# An antibody Fv against a helical face of ribosomal protein cS23

The surface covered by this antibody Fv was a mostly helical face of small ribosomal subunit protein cS23 from Euglena myxocylindracea. It offered leucine, isoleucine and tryptophan side chains for hydrophobic packing, alongside acidic and other polar groups. All structures and binding outcomes here were computed, and none was measured.

Target sequence: MQKFVWKVVCLENKIAICLDQQLADKTSPVTEYFFWPQSDAWDELNKLLESKPWITLSNRIFVLNILTDLINYWDEKKSFDQSDWPLLKEKFPDVVFIYIK

Starting Fv: VH: EVQLVQSGAEVKKPGESLKISCKGSGYNWTFQWIGWVRQMPGKGLEWMGIILLHNSTTRYSPSFQGQVTISADKSITTAYLQWSSLKASDTAMYYCARPAYRVGFGPFDLWGQGTLVTVSS VL: DIVMTQTPLSSPVTLGQPASISCRSSQSLSEDPDYVLLSWLQQRPGQPPRLLIYEASKRDSGVPDRFSGSGAGTDFTLKISRVEAEDVGVYYCMQSTHYPHTFGGGTKVEIK

Structure prediction before any mutation:
Amino acid sequence: MQKFVWKVVCLENKIAICLDQQLADKTSPVTEYFFWPQSDAWDELNKLLESKPWITLSNRIFVLNILTDLINYWDEKKSFDQSDWPLLKEKFPDVVFIYIK
Amino acid sequence: EVQLVQSGAEVKKPGESLKISCKGSGYNWTFQWIGWVRQMPGKGLEWMGIILLHNSTTRYSPSFQGQVTISADKSITTAYLQWSSLKASDTAMYYCARPAYRVGFGPFDLWGQGTLVTVSS
Amino acid sequence: DIVMTQTPLSSPVTLGQPASISCRSSQSLSEDPDYVLLSWLQQRPGQPPRLLIYEASKRDSGVPDRFSGSGAGTDFTLKISRVEAEDVGVYYCMQSTHYPHTFGGGTKVEIK
């Protein structure tokens, strides 16, 4: 029933992450954007998800696993350049990546 | 190998302080919770609390809030359980264990070997 | 706090025969239809606990298929289809739906 999508803005030395809810043919914001690694996006998003009782526990577990894998991968790479796009889409098919020059 | 390894057994007197440890290894423990479980001699299991290694966020069972301190050092992927003043009733086996889910819920799918704490005069 | 009540307290079983352990929670654990956060642990004498069953009915990796879990709501069951000598120990249910997470009082399985 519920469907969520991570949106990631790829910046020079950081990423900005938010969660949207998929509603038919469009998305609606669930959270604001939080930065990684200069800010603790993982902790902020985890707390926000816990605070929203309408999000089922199964969905919280699912989306938080994706977030964790994403952040761990960023920590290995230290950047998500445009040349990484094919691999990022393969590894994270449910994440929308936004590149800003 | 993915594991939790605890510090060795302790024999203490009432009023002494103690800090025992639980080290996670074998993969990236950054966003993992570690929990502490007490088992008094001949008794069942008691959930004491959990800590997130990433930022030391803690949740205590009400029964243990203020009685012990749960802390962590993320640089060495280690959680701690400590007493400022031990009582004879603190004599027990103490286990650390991993909640399976990133939210701090779920089964304890990995257990340390246990640390026996004996407090007697 | 959610109280977890296990029965029986002790289950002496003839080798090769089935054993059945009951766990009842003071509140429903089925609030999330996708995840029932009830697990079963085995503690052999002198050893740390070991996860057997998670999410009420799913076997953990490496757990023999003679172990099965079932139940929903407030009533849960662990079954051992053919008890072996290595199954001797104390079995605990645990809920992790609500803080504080709580354990059942334990059921001792022994060979008679």

Numbering runs sequentially along each chain and follows no antibody scheme. At the start, heavy-chain CDR-H3 lay along the target from L57 to T68. CDR-H1 met target W36, W42 and the stretch from T68 to N72, while CDR-H2 faced target D40, W42, D43 and E50. Light-chain CDR-L1 covered target L57, S58 and I61. Each variant was compared with the reference, meaning the best design up to that point.

## CDR-H3 and the loops flanking it

Heavy-chain Y101->R + R102->H made for an essentially unchanged binder in the prediction. In CDR-H3, Y101 had rested against target I61, whereas the arginine met target N65. Histidine at 102 kept target T68 and traded L64 for N65. Heavy-chain V103 also lost target R60, and light-chain L37 lost target L57. The starting design remained the reference.

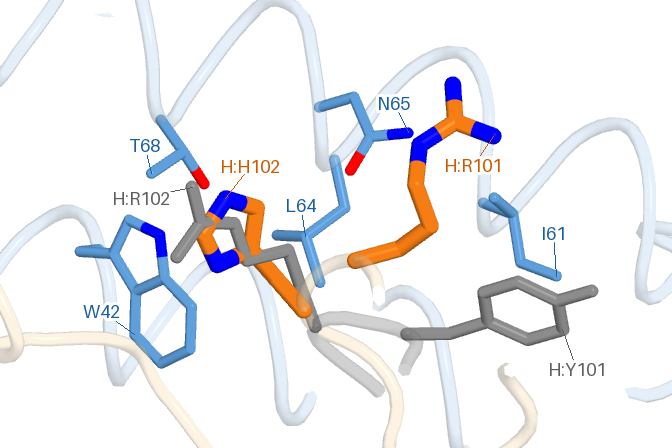
Heavy-chain Y101->R + R102->H near target I61, L64, N65 and T68, with old side chains in gray, new ones in orange and target residues in blue. The close-ups each come from a single predicted structure, whose polar contacts are dashed; the discussion ignores those that don't recur across predictions.

With heavy-chain R102->Y + F105->L in place, the reference was far outperformed in predicted binding. Tyrosine at 102 kept the arginine's contacts with target L64 and T68 and added N65. Leucine at 105 sat against target L57, as the phenylalanine had, and heavy-chain F31 picked up target N72. A neutral ring may suit this partly hydrophobic helix better than a charged group, or the smaller residue at 105 may fit more easily, but neither mutation was tested alone. Both were carried forward.

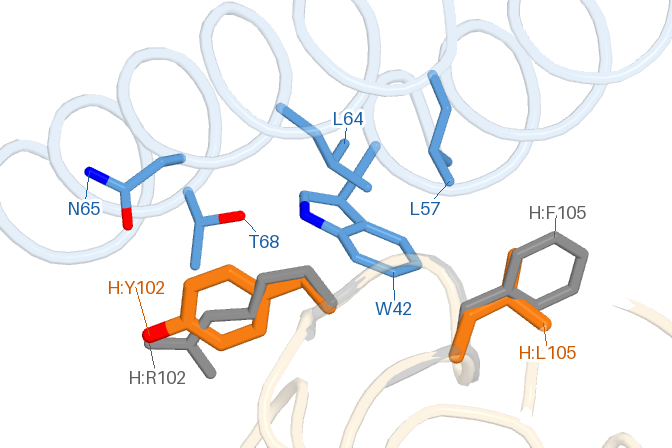
Heavy-chain R102->Y + F105->L with target L57, L64, N65 and T68.

For heavy-chain N55->S, predicted affinity was similar to that of the new reference. The CDR-H2 asparagine had hydrogen-bonded to target D43, which the shorter serine hardly reached. The salt bridge from heavy-chain R59 to target E50 also disappeared, suggesting that neither polar link contributed much. The mutation was not kept.

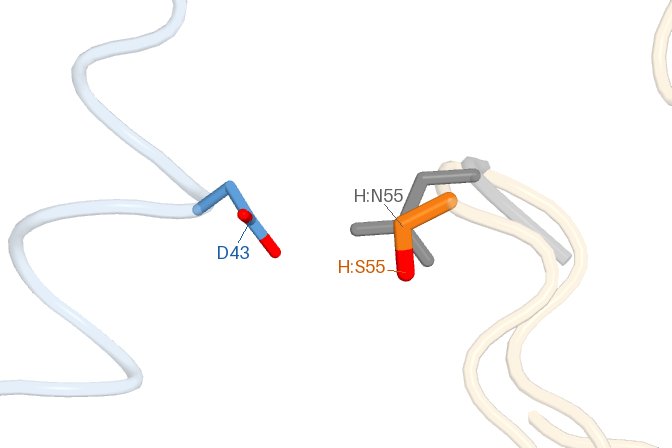
Heavy-chain N55->S beside target D43.

The next variant carried heavy-chain F31->Y + light-chain Y35->H, and the outcome was a steep decline in predicted binding. In CDR-H1, F31 had nestled among target W36, W42, T68, I71 and N72; the tyrosine lost W36 and N72. Heavy-chain H54 also stopped packing against target W36 and D40, although heavy-chain N28 gained packing against target N72. In CDR-L1, the histidine added a hydrogen bond to target S58 but gave up I61.

An extra hydroxyl may be hard to accommodate beside the target tryptophans, and histidine may be too polar a cover for the isoleucine. Either or both could have been responsible, and the pair was dropped.

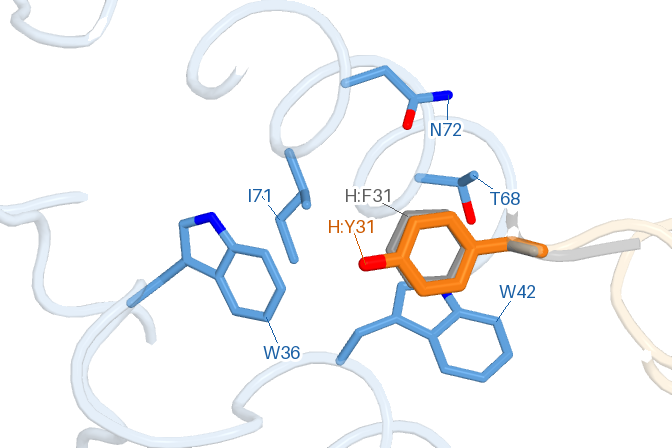
Heavy-chain F31->Y among target W36, W42, T68, I71 and N72.

Against the target, heavy-chain Y102->H + light-chain D34->H gave a binder predicted to be about as good as the reference. The smaller ring at 102 held target L64 and T68 but lost N65, while light-chain position 34 only grazed target S58 with either residue. Heavy-chain F31 lost target N72, and heavy-chain V103 lost target R60. Tyrosine therefore seemed dispensable at 102 in this background, though the reference stayed as it was.

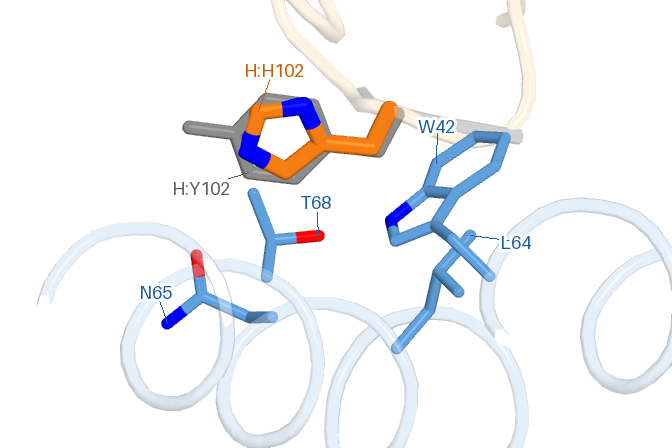
Heavy-chain Y102->H with target W42, L64, N65 and T68.

When heavy-chain N28->K + N55->S went in, the reference was roughly matched in modelled binding. N28 in CDR-H1 had hydrogen-bonded to target N72; the longer lysine bonded to that residue's backbone and lay against target N72 and E76. Serine again gave up the bond to target D43, while light-chain D34 gained a hydrogen bond and packing with target S58. The added contacts brought no net benefit, and neither mutation was retained.

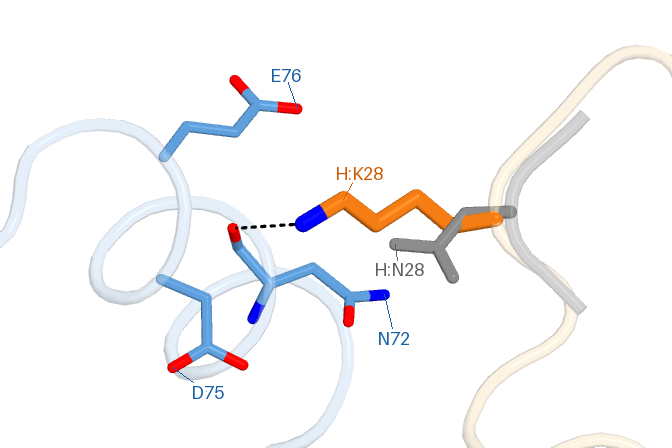
Heavy-chain N28->K near target N72, D75 and E76.

## The base of CDR-H3 and the light-chain edge

Heavy-chain F108->Y had higher predicted affinity than the reference. Neither residue made a lasting contact with the target, so the contacts did not explain the gain. The hydroxyl might have helped support CDR-H3 or its pairing with the light chain, but that is conjecture. Y108 became part of the reference.

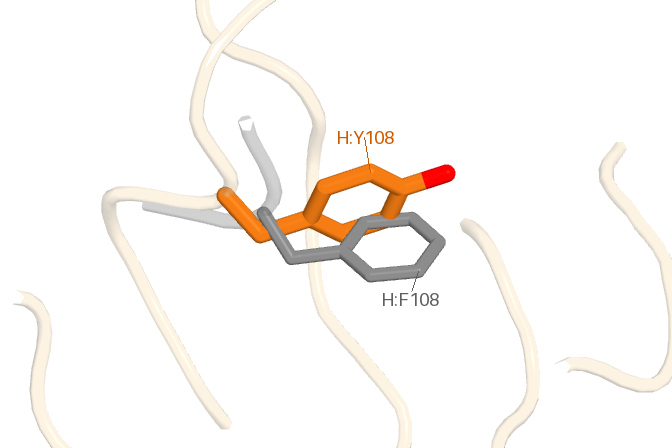
Heavy-chain F108->Y, with no target residue near enough to be drawn.

Light-chain Y35->L came next, and the result was an improvement in computed binding. The tyrosine had lain against target S58 and I61, whereas leucine met target L57 and S58. A compact aliphatic side chain plausibly fitted this hydrophobic part of the helix better than a long ring with a polar tip. As a single mutation, it could be credited with the gain, and it was carried forward.

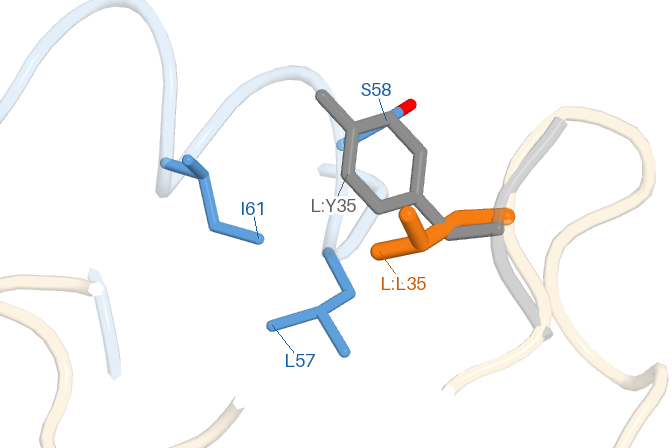
Light-chain Y35->L with target L57, S58 and I61.

Light-chain L35->V made for a binder of much the same predicted strength. Valine kept target L57 and S58 and also touched I61, and light-chain D32 gained a hydrogen bond to target T56. The position seemed to accept either branched aliphatic residue, with no reward for the extra contacts. Leucine stayed.

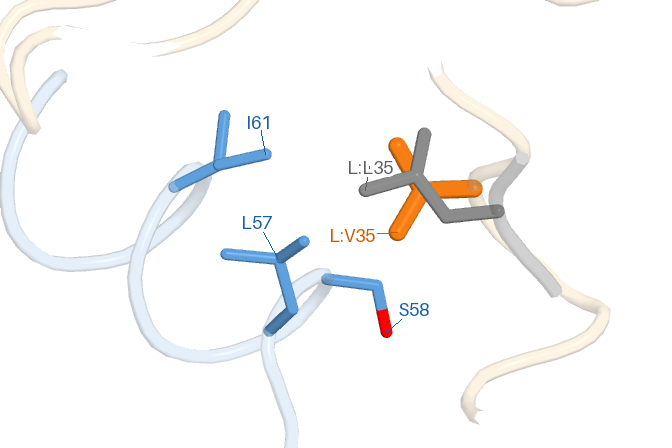
Light-chain L35->V with target L57, S58 and I61.

With light-chain T97->W, the variant was predicted to match the reference as a binder. Despite its bulk, the tryptophan in CDR-L3 only brushed target L57, just as threonine had. The changes appeared in CDR-L1: light-chain E31 took over from D32 in bonding to the backbone of target L57 and also packed against that residue, while light-chain D32 gained contact with target T56. This looked like an even exchange, and threonine was retained.

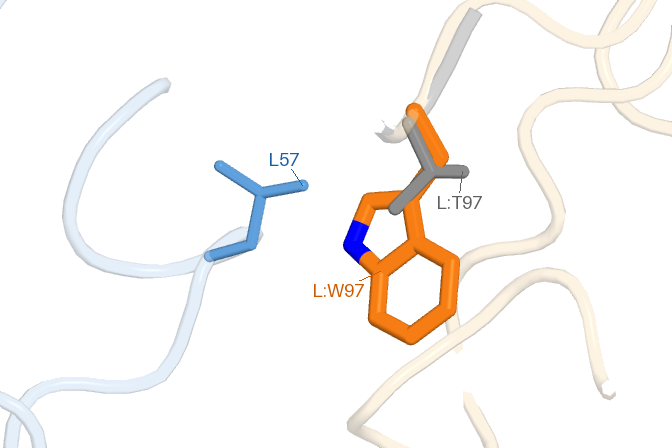
Light-chain T97->W beside target L57.

## Heavy-chain contacts along the helix and the acidic patch

For heavy-chain V103->M, computed affinity was close to that of the reference. Methionine covered the same target residues as valine, namely R60, I61 and L64, while nearby heavy-chain L105 lost its contact with target L57. There was apparently room for a longer hydrophobic side chain, but it found no new partner and was not kept.

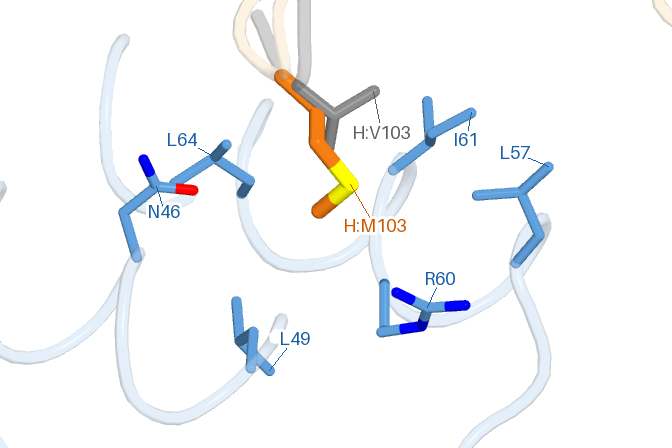
Heavy-chain V103->M with target L57, R60, I61 and L64.

Heavy-chain N28->T was then introduced, with no real change in predicted binding. Threonine replaced the hydrogen bond to target N72 with simple packing, and heavy-chain V103 lost target L64. Hydrogen bonds accessible to solvent often add little because water can satisfy the same groups, which may explain the tolerance here. N28 stayed.

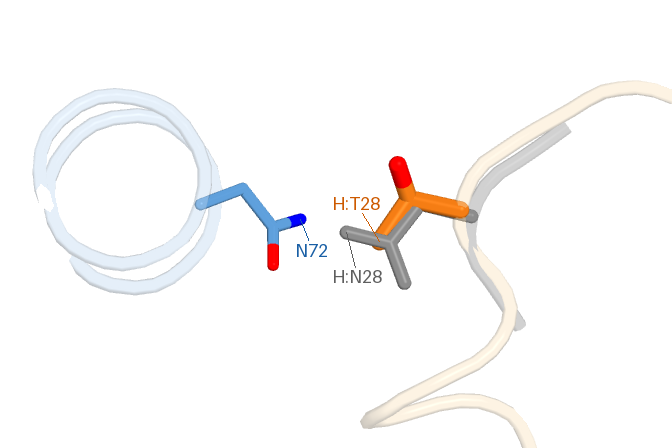
Heavy-chain N28->T beside target N72.

Heavy-chain H54->Y gave a binder modelled as about equal to the reference. Like histidine, the tyrosine both hydrogen-bonded to and packed against target D40, but its ring met target W42 instead of W36. Heavy-chain F31 lost target W36, heavy-chain V103 lost target L64, and light-chain D34 reached target M1. Either polar ring seemed able to serve between the aspartate and the tryptophans, and histidine remained.

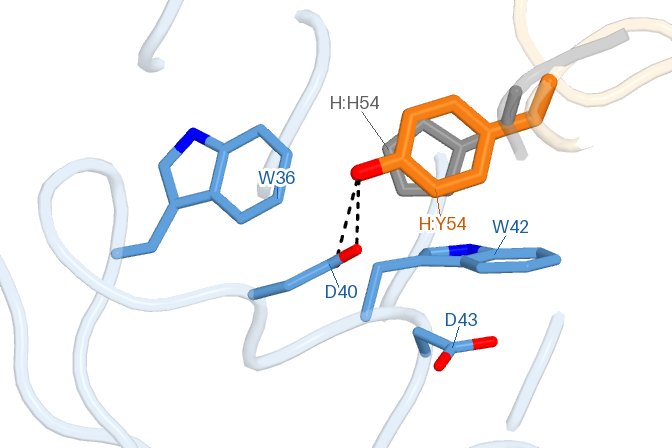
Heavy-chain H54->Y among target W36, D40, W42 and D43.

When heavy-chain N55->S was tried on this later reference, the two were again level in predicted binding. The hydrogen bond to target D43 was lost and no other contact changed, making this the cleanest sign that the bond mattered little. The reference kept its asparagine.

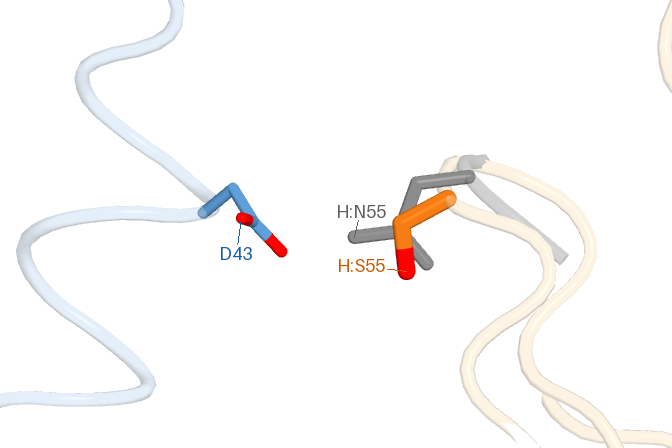
Heavy-chain N55->S next to target D43.

The heavy-chain L105->H variant had a predicted affinity similar to that of the reference. Histidine made only glancing contact with target L57, which leucine had packed against, and heavy-chain F31 lost target N72. Heavy-chain V103 picked up target L57, however, so a neighbour in the loop may have compensated. The mutation was set aside.

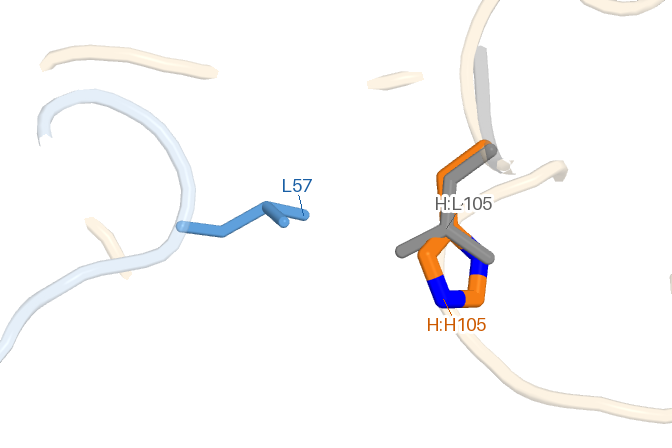
Heavy-chain L105->H beside target L57.

Heavy-chain L105->V followed, and computed binding was essentially unchanged. Valine preserved the packing against target L57, while the salt bridge between heavy-chain R59 and target E50 vanished, once more at no evident cost. Leucine, histidine and valine had now fared alike at 105, suggesting no specific need for leucine, though it stayed in the reference.

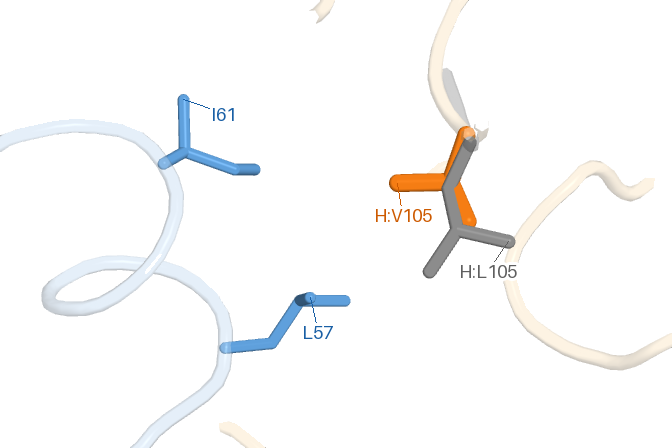
Heavy-chain L105->V with target L57 and I61.

Against the target, heavy-chain N55->R made for neither a better nor a worse binder in the prediction. In place of the hydrogen bond to target D43, arginine formed salt bridges with target D40 and D43 and packed against the latter. The charges were complementary, but the cost of desolvating them and ordering a flexible side chain may have cancelled the benefit. The reference was unchanged.

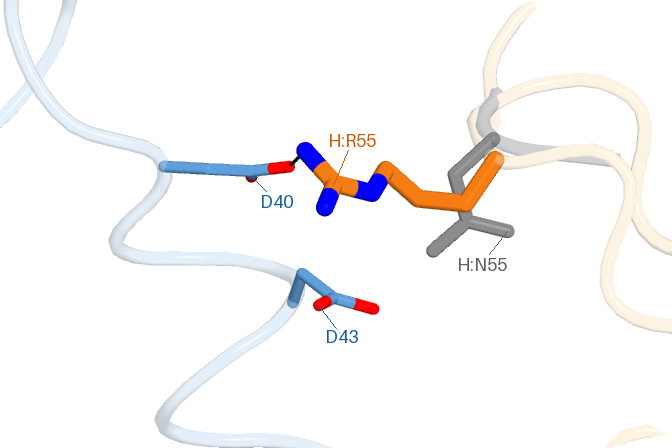
Heavy-chain N55->R with target D40 and D43.

With heavy-chain H54->G + V103->S introduced, the reference was by far the better predicted binder. Glycine, having no side chain, lost the packing against target W36 and D40 and the hydrogen bond to D40. Serine scarcely reached target R60, I61 and L64, all of which valine had covered. Both positions had accepted larger residues, so the loss of packing was a plausible cause, perhaps along with a looser CDR-H2. The damage could not be divided between the two mutations, and neither was kept.

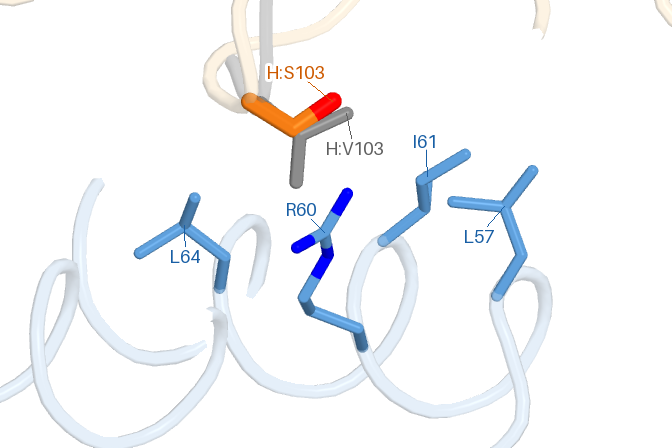
Heavy-chain V103->S with target L57, R60, I61 and L64.

## The whole interface

The best design overall carried heavy-chain R102->Y + F105->L + F108->Y + light-chain Y35->L. It was predicted to bind far better than the starting Fv, and its interface was modelled with confidence.

Final Fv: VH: EVQLVQSGAEVKKPGESLKISCKGSGYNWTFQWIGWVRQMPGKGLEWMGIILLHNSTTRYSPSFQGQVTISADKSITTAYLQWSSLKASDTAMYYCARPAYYVGLGPYDLWGQGTLVTVSS VL: DIVMTQTPLSSPVTLGQPASISCRSSQSLSEDPDLVLLSWLQQRPGQPPRLLIYEASKRDSGVPDRFSGSGAGTDFTLKISRVEAEDVGVYYCMQSTHYPHTFGGGTKVEIK

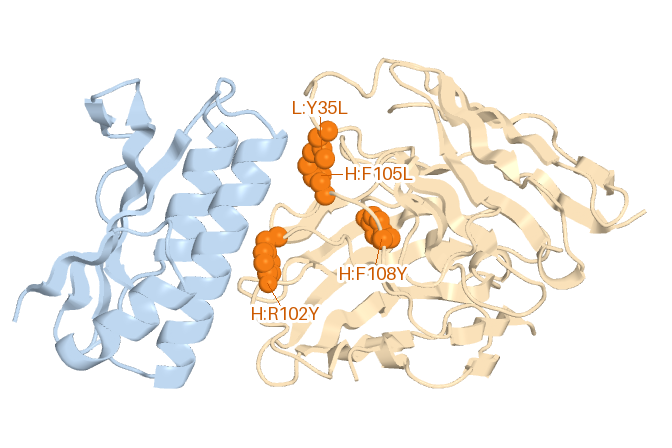
The final complex, with the target in pale blue, the Fv in pale orange and the side chains that differ from the start as orange spheres.

The predictions favored close, uncharged packing along the target from L57 to T68. On the heavy chain, that meant tyrosine or histidine at 102, valine or methionine at 103, and a residue smaller than phenylalanine at 105, although the gain from 102 and 105 was never separated. Light-chain position 35 did best with leucine or valine. Away from the contact surface, heavy-chain position 108 favored tyrosine over phenylalanine.

Around target W36, W42 and D40, the favored designs kept phenylalanine at heavy-chain 31 and a ring capable of hydrogen bonding at heavy-chain 54. Heavy-chain positions 28 and 55 were permissive, and extra polar contacts there brought no predicted gain. The changes to avoid, each seen only as a pair, were more polar rings at heavy-chain 31 and light-chain 35, and very small side chains at heavy-chain 54 and 103. In these models, keeping the target's hydrophobic residues covered appeared to matter more than pairing its charges.